# Mutating a minibinder against hypoxanthine phosphoribosyltransferase

A histidine on a loop of hypoxanthine phosphoribosyltransferase, a purine salvage enzyme, offers a binder both a ring to lean on and polar atoms for hydrogen bonding. Around it lie prolines, leucines, phenylalanines and several acidic side chains.

Target sequence: MLEIGGILLTEEQIQEKVKELAKQVEKEFAGEELYVVGILKGACIFVSDLIRHIDLDVKIDFMSLSSYGMSLESSGVVKIIKDLDMDVEDKNVLIVEDIIDTGLTIDYLKNYLYARKCKKLKICTLLDKPEGRKCDVKADFTGFHLPDEFIIGYGIDCQESYRNLPYIAFVNQDK

Starting binder, 63 residues: QETLEEYLTRELRKYLDLLEKNPGKKSEIKKYYKKRREKMKELGVFVEYVKVYSEVYDEFEKQ

Structure prediction before any mutation:
Amino acid sequence: MLEIGGILLTEEQIQEKVKELAKQVEKEFAGEELYVVGILKGACIFVSDLIRHIDLDVKIDFMSLSSYGMSLESSGVVKIIKDLDMDVEDKNVLIVEDIIDTGLTIDYLKNYLYARKCKKLKICTLLDKPEGRKCDVKADFTGFHLPDEFIIGYGIDCQESYRNLPYIAFVNQDK
Amino acid sequence: QETLEEYLTRELRKYLDLLEKNPGKKSEIKKYYKKRREKMKELGVFVEYVKVYSEVYDEFEKQ
Repeated sequence: MLEIGGILLTEEQIQEKVKELAKQVEKEFAGEELYVVGILKGACIFVSDLIRHIDLDVKIDFMSLSSYGMSLESSGVVKIIKDLDMDVEDKNVLIVEDIIDTGLTIDYLKNYLYARKCKKLKICTLLDKPEGRKCDVKADFTGFHLPDEFIIGYGIDCQESYRNLPYIAFVNQDK
Repeated sequence: QETLEEYLTRELRKYLDLLEKNPGKKSEIKKYYKKRREKMKELGVFVEYVKVYSEVYDEFEKQ
């Protein structure tokens, strides 16, 4: 039943936006060391492209969190599958996501990293679906705002497929 | 004469304004505008719709 309806964002559009976002991040942290934390698996491609355009002393790390929908929705409890390798106390931290929808993961991560006493915390997302928000969070750097539509590509999956598409496509959900 | 982009901008500003001002009716408003989005897909203008959505939302957030 999954049918690709068309290309929503071309590879060229995505790369242009990635460069724009990198410039904004670089300006925010000008002259400072920056710890970039990518959220696996969805952000793996975006973070890899983004950091190569940031002309700062960049350190990278990754986190992987459970996507137990019921756990996230019912309690706000998120299970950490892979935690940070590095100590972020008194460090500038940028969380990098592929997409923010409910905002629950970002809300959890903000509290988690503040509890780890980071110096400054900012959120970068390539995509934002604000209509799906279940908590009051906003990214500091947003690539594109999207209506509530099903999308795939550029790290974003359906059942682990399509992450490797160099573009972002919308999916027809007709039945 | 109103262009497609001008039309979409006006309608999406109206949509986002309705959502903000009527938090108790978001489901009804989203359902109505979902039908309009599906029509945009049928008419072959959905990519333009999303482009304008992103631009209008950016304006909305800057308030």

Every structure and effect described here comes from computation rather than measurement.

The binder's third helix lies against the target's H145–P147 loop and its strand residues L8 and F170. The second helix faces the target's acidic E131, D148 and E149, and the first also reaches E131. All mutations are in the binder. Each mutant is compared with the parent, the best design so far, which is initially the starting binder.

## 1. K30R/S54F

Predicted affinity decreases sharply. In helix 2, R30 still touches target E131 but lacks the lysine's hydrogen bond to its backbone. In helix 3, F54 spreads over target L9, F144, H145 and L146, giving up the serine's bond to the H145 backbone. The added nonpolar contact seems a poor trade for these bonds, though either mutation could be responsible.

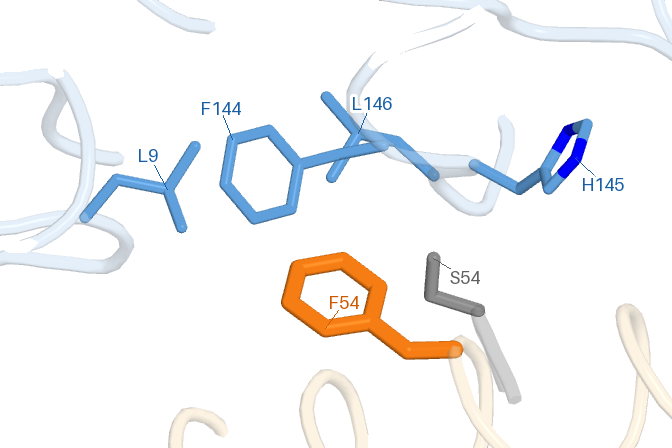
S54F beside target L9, F144, H145 and L146, with the old side chain gray, the new one orange and the target's residues blue. Only one of the repeated predictions is pictured each time, with dashes for its possible hydrogen bonds; the description keeps to bonds found in a majority of the models.

## 2. Y15E/E38N

This pair is expected to hurt binding. Y15, in helix 1, lies against target E131 and hydrogen-bonds to it, whereas E15 confronts it with another negative charge. N38 takes a helix 2 charge away from target E149 and D174 but finds no lasting partner. The new repulsion plausibly outweighs that relief.

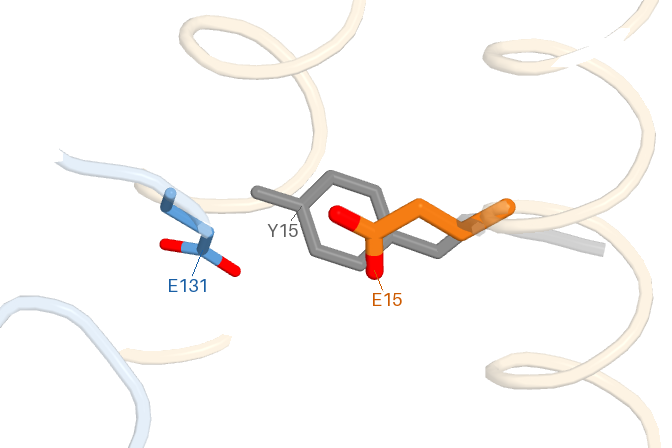
Y15E and target E131.

## 3. R37K/E38F/Y49F

The mutant is predicted to diminish binding greatly. K37, in helix 2, preserves the arginine's salt bridge to target E149 and its bond to the D148 backbone, but no longer rests on P147. F49, in helix 3, gains contact with that proline, while F38 has no consistent partner. These modest shifts do not readily explain so large a drop.

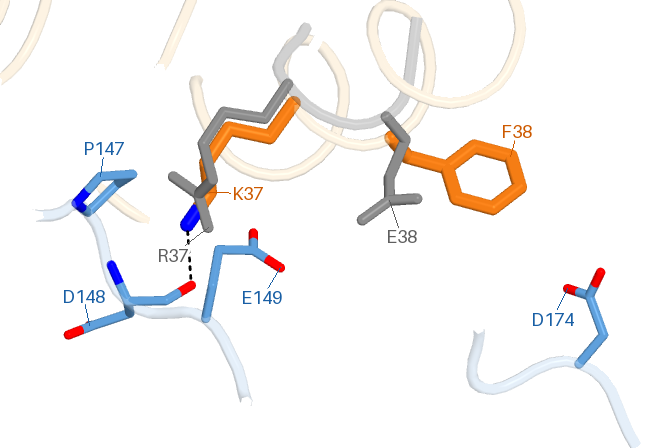
R37K and E38F with target P147, D148, E149 and D174.

## 4. K30R/F46R

A large decrease in affinity is predicted, and the complex cannot be modelled reliably. In the parent, F46 of helix 3 nestles against target L8, E149 and F170. Arginine might suit the glutamate, but it probably covers the two hydrophobic residues poorly. K30R, which earlier came with a lost bond to target E131, may contribute too.

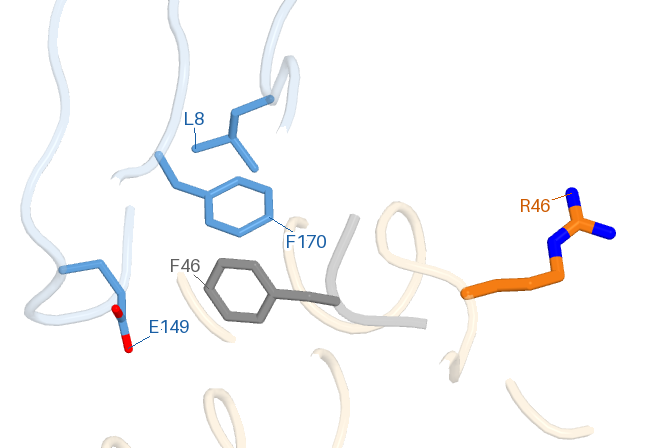
F46R laid onto the parent's pose, near target L8, E149 and F170.

## 5. R37Y/E61Y

Binding is expected to suffer badly. Y37 hydrogen-bonds to target E149 and the D148 backbone, but lacks the arginine's charge and its contact with P147. Near the end of helix 3, Y61 abandons the glutamate's bond to target H145 without forming a steady replacement. Both rings thus bring less contact than the side chains they displace, and their effects cannot be separated.

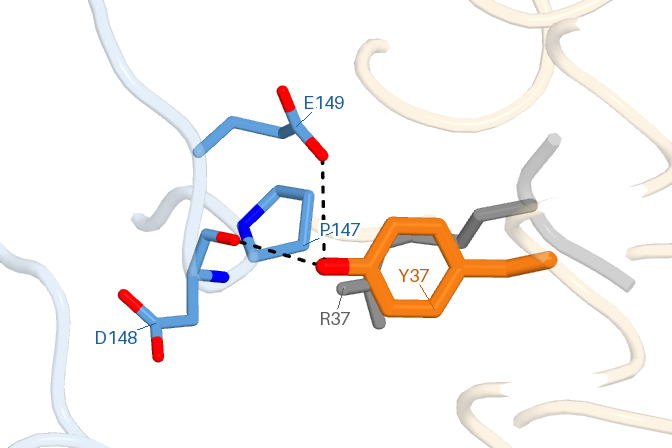
R37Y with target P147, D148 and E149.

## 6. K41N/S54Y

Here predicted affinity falls steeply. N41, in helix 2, exchanges a salt bridge to target E149 for contact with F170 and a hydrogen bond to N172. Y54 lies against target F144 and H145 but, like phenylalanine, misses the backbone bond. Binder R37 also loses its hold on P147 and D148, suggesting that the disturbance spreads along the loop.

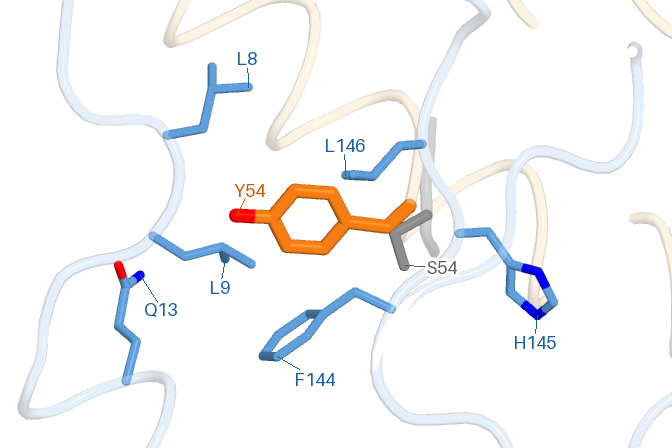
S54Y among target L8, L9, Q13, F144, H145 and L146.

## 7. Y15R/V47F/Y53I

These mutations are predicted to diminish binding severely, leaving no trustworthy arrangement to inspect. The parent's Y53, central in helix 3, spans target H145, L146 and P147 and hydrogen-bonds to E131. Isoleucine has neither that reach nor a hydroxyl. The mutant also replaces Y15, another E131 partner, and enlarges V47, which only grazes target I7 and L8, so the cause remains uncertain.

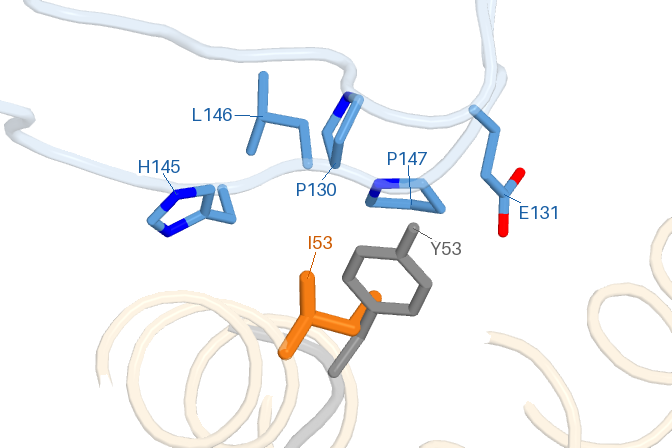
Y53I with target P130, E131, H145, L146 and P147.

## 8. V50W/Y53H/S54T

Predicted affinity decreases greatly, and the binder's placement is uncertain. All three positions face the target from helix 3. Tryptophan may be too large for the place V50 occupies against target L8 and P147. Histidine may fall short of E131, and threonine adds a branch where serine meets the H145 backbone.

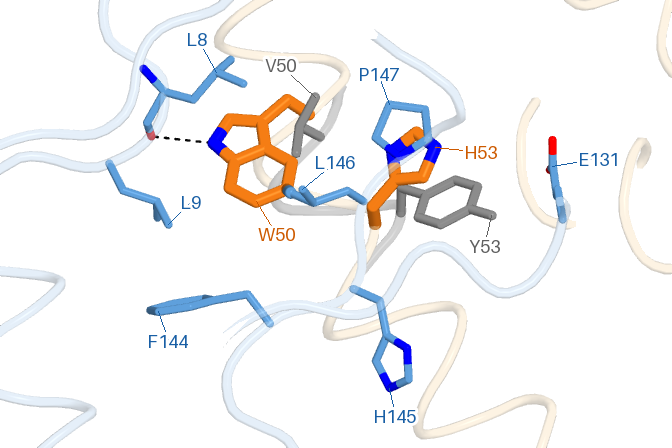
V50W and Y53H near target L8, E131 and the F144–P147 stretch.

## 9. Y15N/E38N/Y53M

This combination is expected to hurt considerably. M53 reaches target P130, L146 and P147, but loses the tyrosine's contact with H145 and its hydrogen bond to E131. N15 only brushes E131, and N38 scarcely meets E149. Although binder R37 gains a salt bridge to E131, this apparently cannot make up for what the tyrosines supply.

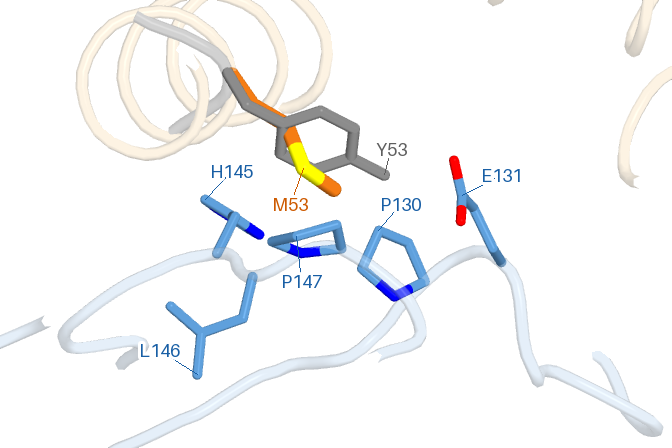
Y53M against target P130, E131, H145, L146 and P147.

## 10. V50M/S54Y/Y57S

A steep loss of affinity is predicted. M50 retains the valine's partners, target L8 and P147. Y54 bonds to the backbone of target L8 instead of H145, while S57, further along helix 3, touches H145 but no longer covers P130. The unchanged binder Y53 also loses its bond to E131, hinting that the helix sits differently.

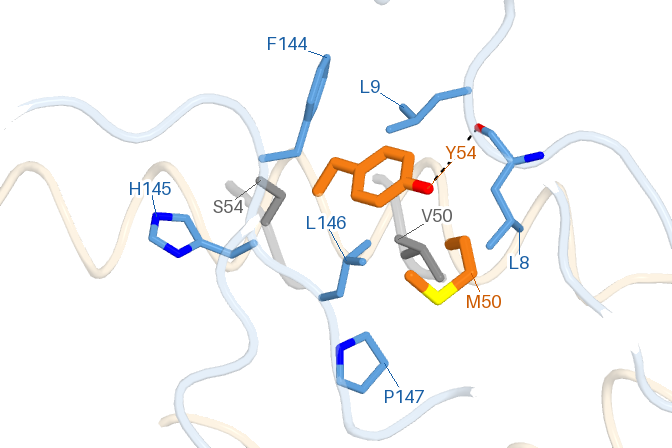
S54Y and V50M with target L8, L9 and F144–P147.

## 11. K30L/D58T

The pair is predicted to boost binding, and this mutant becomes the parent. L30 keeps contact with target E131 without the lysine's backbone bond, so that bond appears dispensable. T58, in helix 3, only skims target H145, to which the aspartate hydrogen-bonds. Binder R37 shifts from D148 and E149 to a salt bridge with E131.

The contacts do not clearly explain the gain. Leucine's preference for helices or the removal of an acid near an acidic target could contribute.

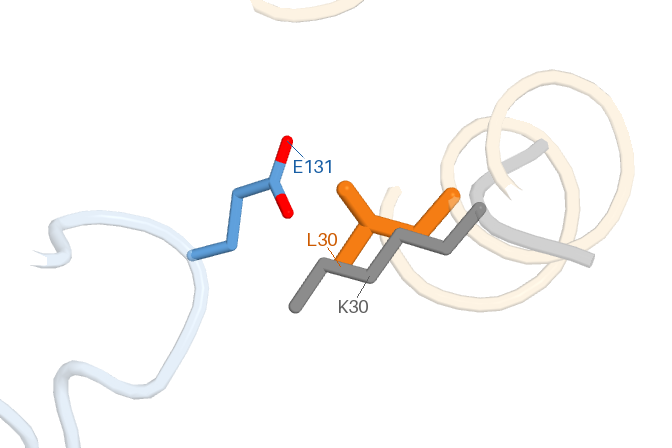
K30L beside target E131.

## 12. Y57F/E61A

Predicted affinity is essentially unchanged, so the parent stays. F57 covers target P130 and H145 as tyrosine does, suggesting that the ring matters more than the hydroxyl. A61 gives up a bond to H145 but avoids repulsion from target D128, and its backbone bonds to K138. These changes may offset one another.

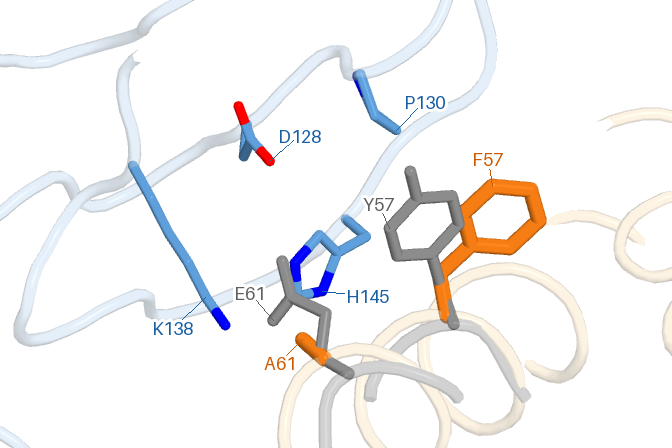
E61A and Y57F with target D128, P130, K138 and H145.

## 13. L30N/S54L

The mutant is expected to hurt binding substantially. N30 still touches target E131, but binder Y15 and Y53 both lose their hydrogen bonds to it. L54 rests on target F144 and H145 and cannot make the serine's side-chain bond to the backbone. Once more, nonpolar contact at 54 seems an inadequate substitute, although N30 may share the blame.

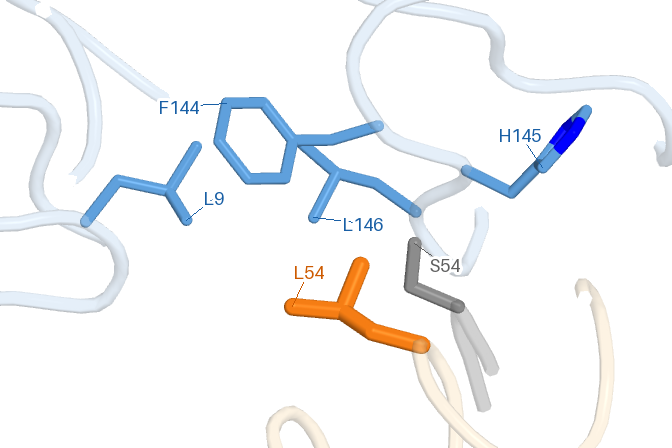
S54L near target L9, F144, H145 and L146.

## 14. Y15F/E61K

Little change in binding is predicted, and neither mutation is kept. F15 lies against target E131 instead of hydrogen-bonding to it. K61 loses the glutamate's contacts with target K138 and H145 and forms no stable pairing with D128. Neither the hydroxyl at 15 nor the acid at 61 looks essential.

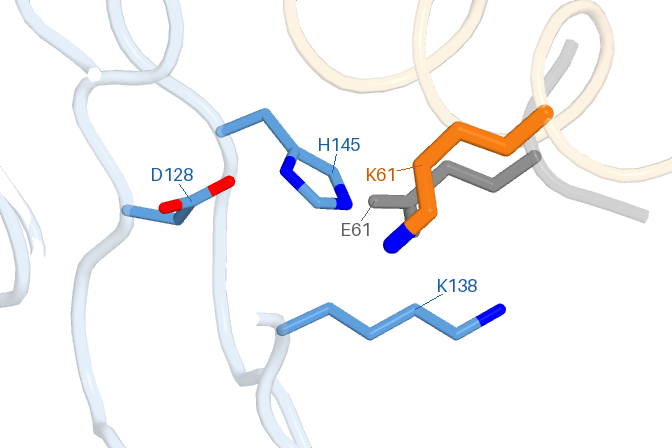
E61K with target D128, K138 and H145.

## 15. L30Q/R37Q

Predicted affinity holds about level, leaving the parent in place. Q30 hydrogen-bonds to the side chain and backbone of target E131. Q37 loses the salt bridge to E131, but stays on P147 and bonds to E149 and the D148 backbone. Binder K34 also picks up a salt bridge to E149. Neutral hydrogen-bond donors appear able to serve this acidic patch, perhaps aided by that lysine.

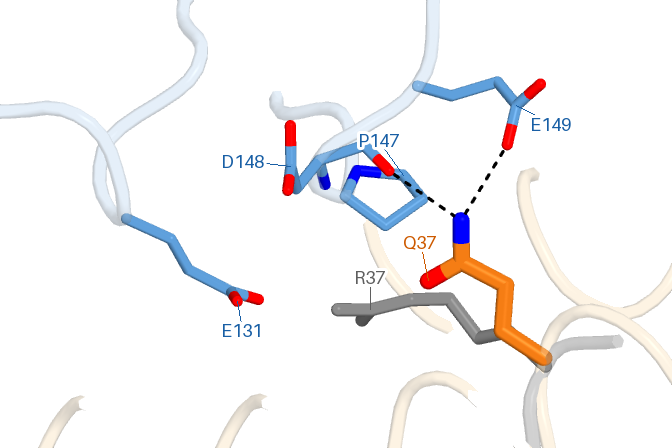
R37Q with target E131, P147, D148 and E149.

## 16. Y53V/Y57S

This pair is predicted to diminish binding drastically, and no dependable complex emerges. The parent's tyrosines, a helical turn apart, together cover target P130 and H145–P147, with Y53 also bonding to E131. Valine and serine are probably too small to fill that space.

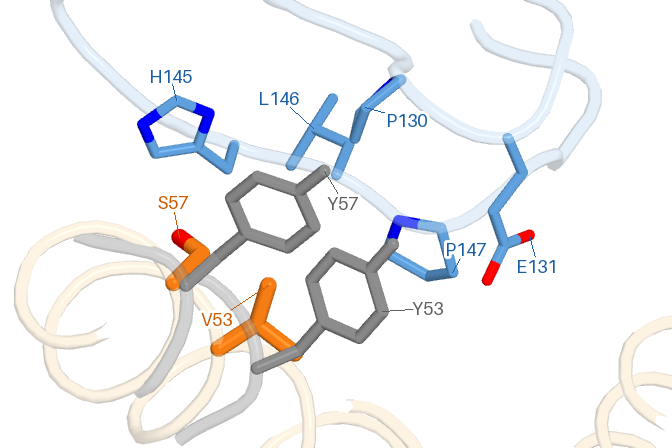
Y53V and Y57S laid onto the parent's pose, near target P130, E131 and H145–P147.

## 17. L30N/S54Q

Predicted affinity decreases. N30 makes only glancing contact with target E131, and Q54 touches F144 without bonding to the H145 backbone. Glutamine is polar but may be too long to make that bond here. With N30 common to both, this mutant's milder decline than mutant 13 suggests that glutamine is better tolerated than leucine at 54.

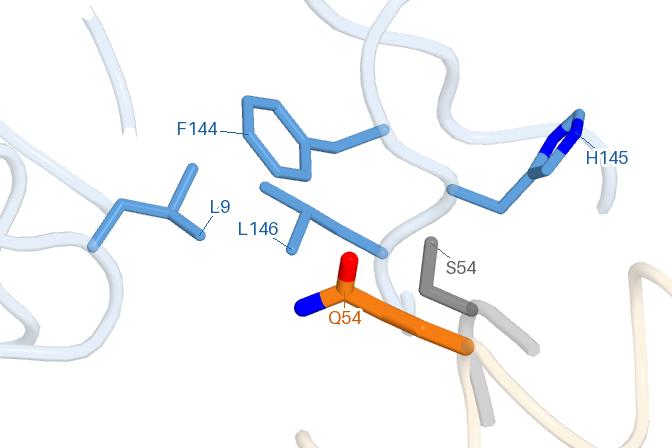
S54Q near target L9, F144, H145 and L146.

## 18. Y15Q/S54N/Y57W

Predicted affinity increases, making this mutant the new parent. Q15 preserves the hydrogen bond to target E131. N54 retains the bond to the H145 backbone while touching F144, and W57 places a broader ring over P130 and H145. Elsewhere, binder K26 bonds to the target's R133 backbone and R37 regains the D148 backbone. Extra packing with the hydrogen bonds intact may explain the gain, though no single mutation can be credited.

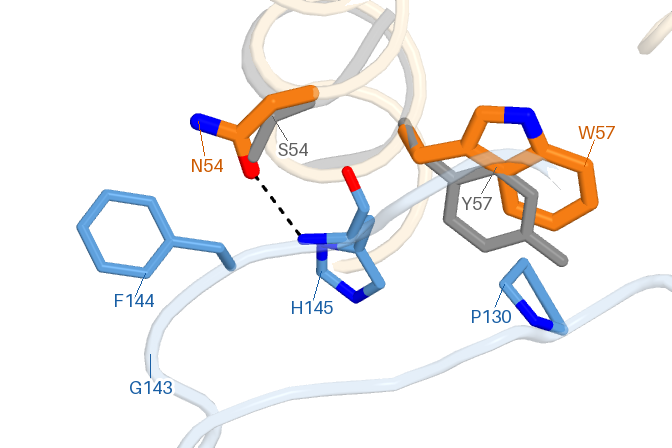
S54N and Y57W with target P130, G143, F144 and H145.

## 19. L16V/K26A/Y53P

The changes are expected to hurt binding greatly, and the modelled placement is unreliable. Proline removes the Y53 ring from target P130, E131 and H145–P147, and probably distorts helix 3. Alanine cannot make the bonds from K26, in helix 2, to the target's E131 and R133 backbones. L16, in helix 1, has no persistent target contact, so its replacement would presumably act through the binder's fold.

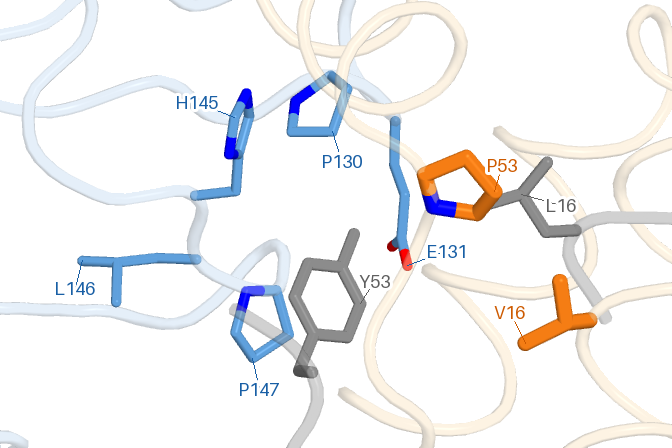
Y53P and L16V laid onto the parent's pose, with target P130, E131 and H145–P147.

## The best design

Mutant 18 is the best overall, carrying Y15Q/K30L/S54N/Y57W/D58T. Its interface is modelled with confidence, and its predicted affinity exceeds that of the starting binder.

Final sequence: QETLEEYLTRELRKQLDLLEKNPGKKSEILKYYKKRREKMKELGVFVEYVKVYNEVWTEFEKQ

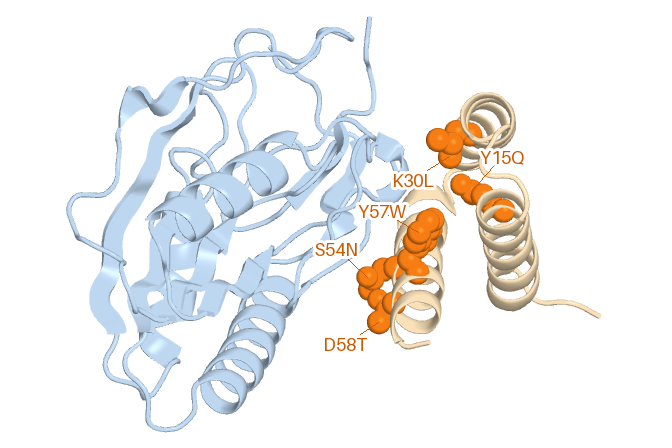
The whole final complex, with the target pale blue, the binder pale orange and the side chains that differ from the start as orange spheres.

## What this target wants from a binder

The predictions favor an interface built on helix 3. Tyrosine at binder position 53 covers the target's H145–P147 loop while bonding to E131, and every mutant replacing it fares much worse, although each carries other mutations. Position 54 appears to need a short polar side chain, serine or asparagine, that bonds to the H145 backbone. An aromatic ring at 57 suits target P130 and H145, while F46 and V50 provide hydrophobic cover for L8 and its surroundings.

Along the target's acidic edge, the models favor hydrogen-bond donors and well-placed positive charges: Q15 for E131, K26 for the nearby backbone, and R37 and K41 for E149. Glutamine at 37, which likewise touches P147, is tolerated alongside Q30. Leucine or glutamine can serve at 30, and position 61 appears fairly permissive.

The predictions argue against an acid at 15 facing E131, arginine in the hydrophobic seat at 46, bulky or long side chains at 54, and loss of the rings at 53 and 57.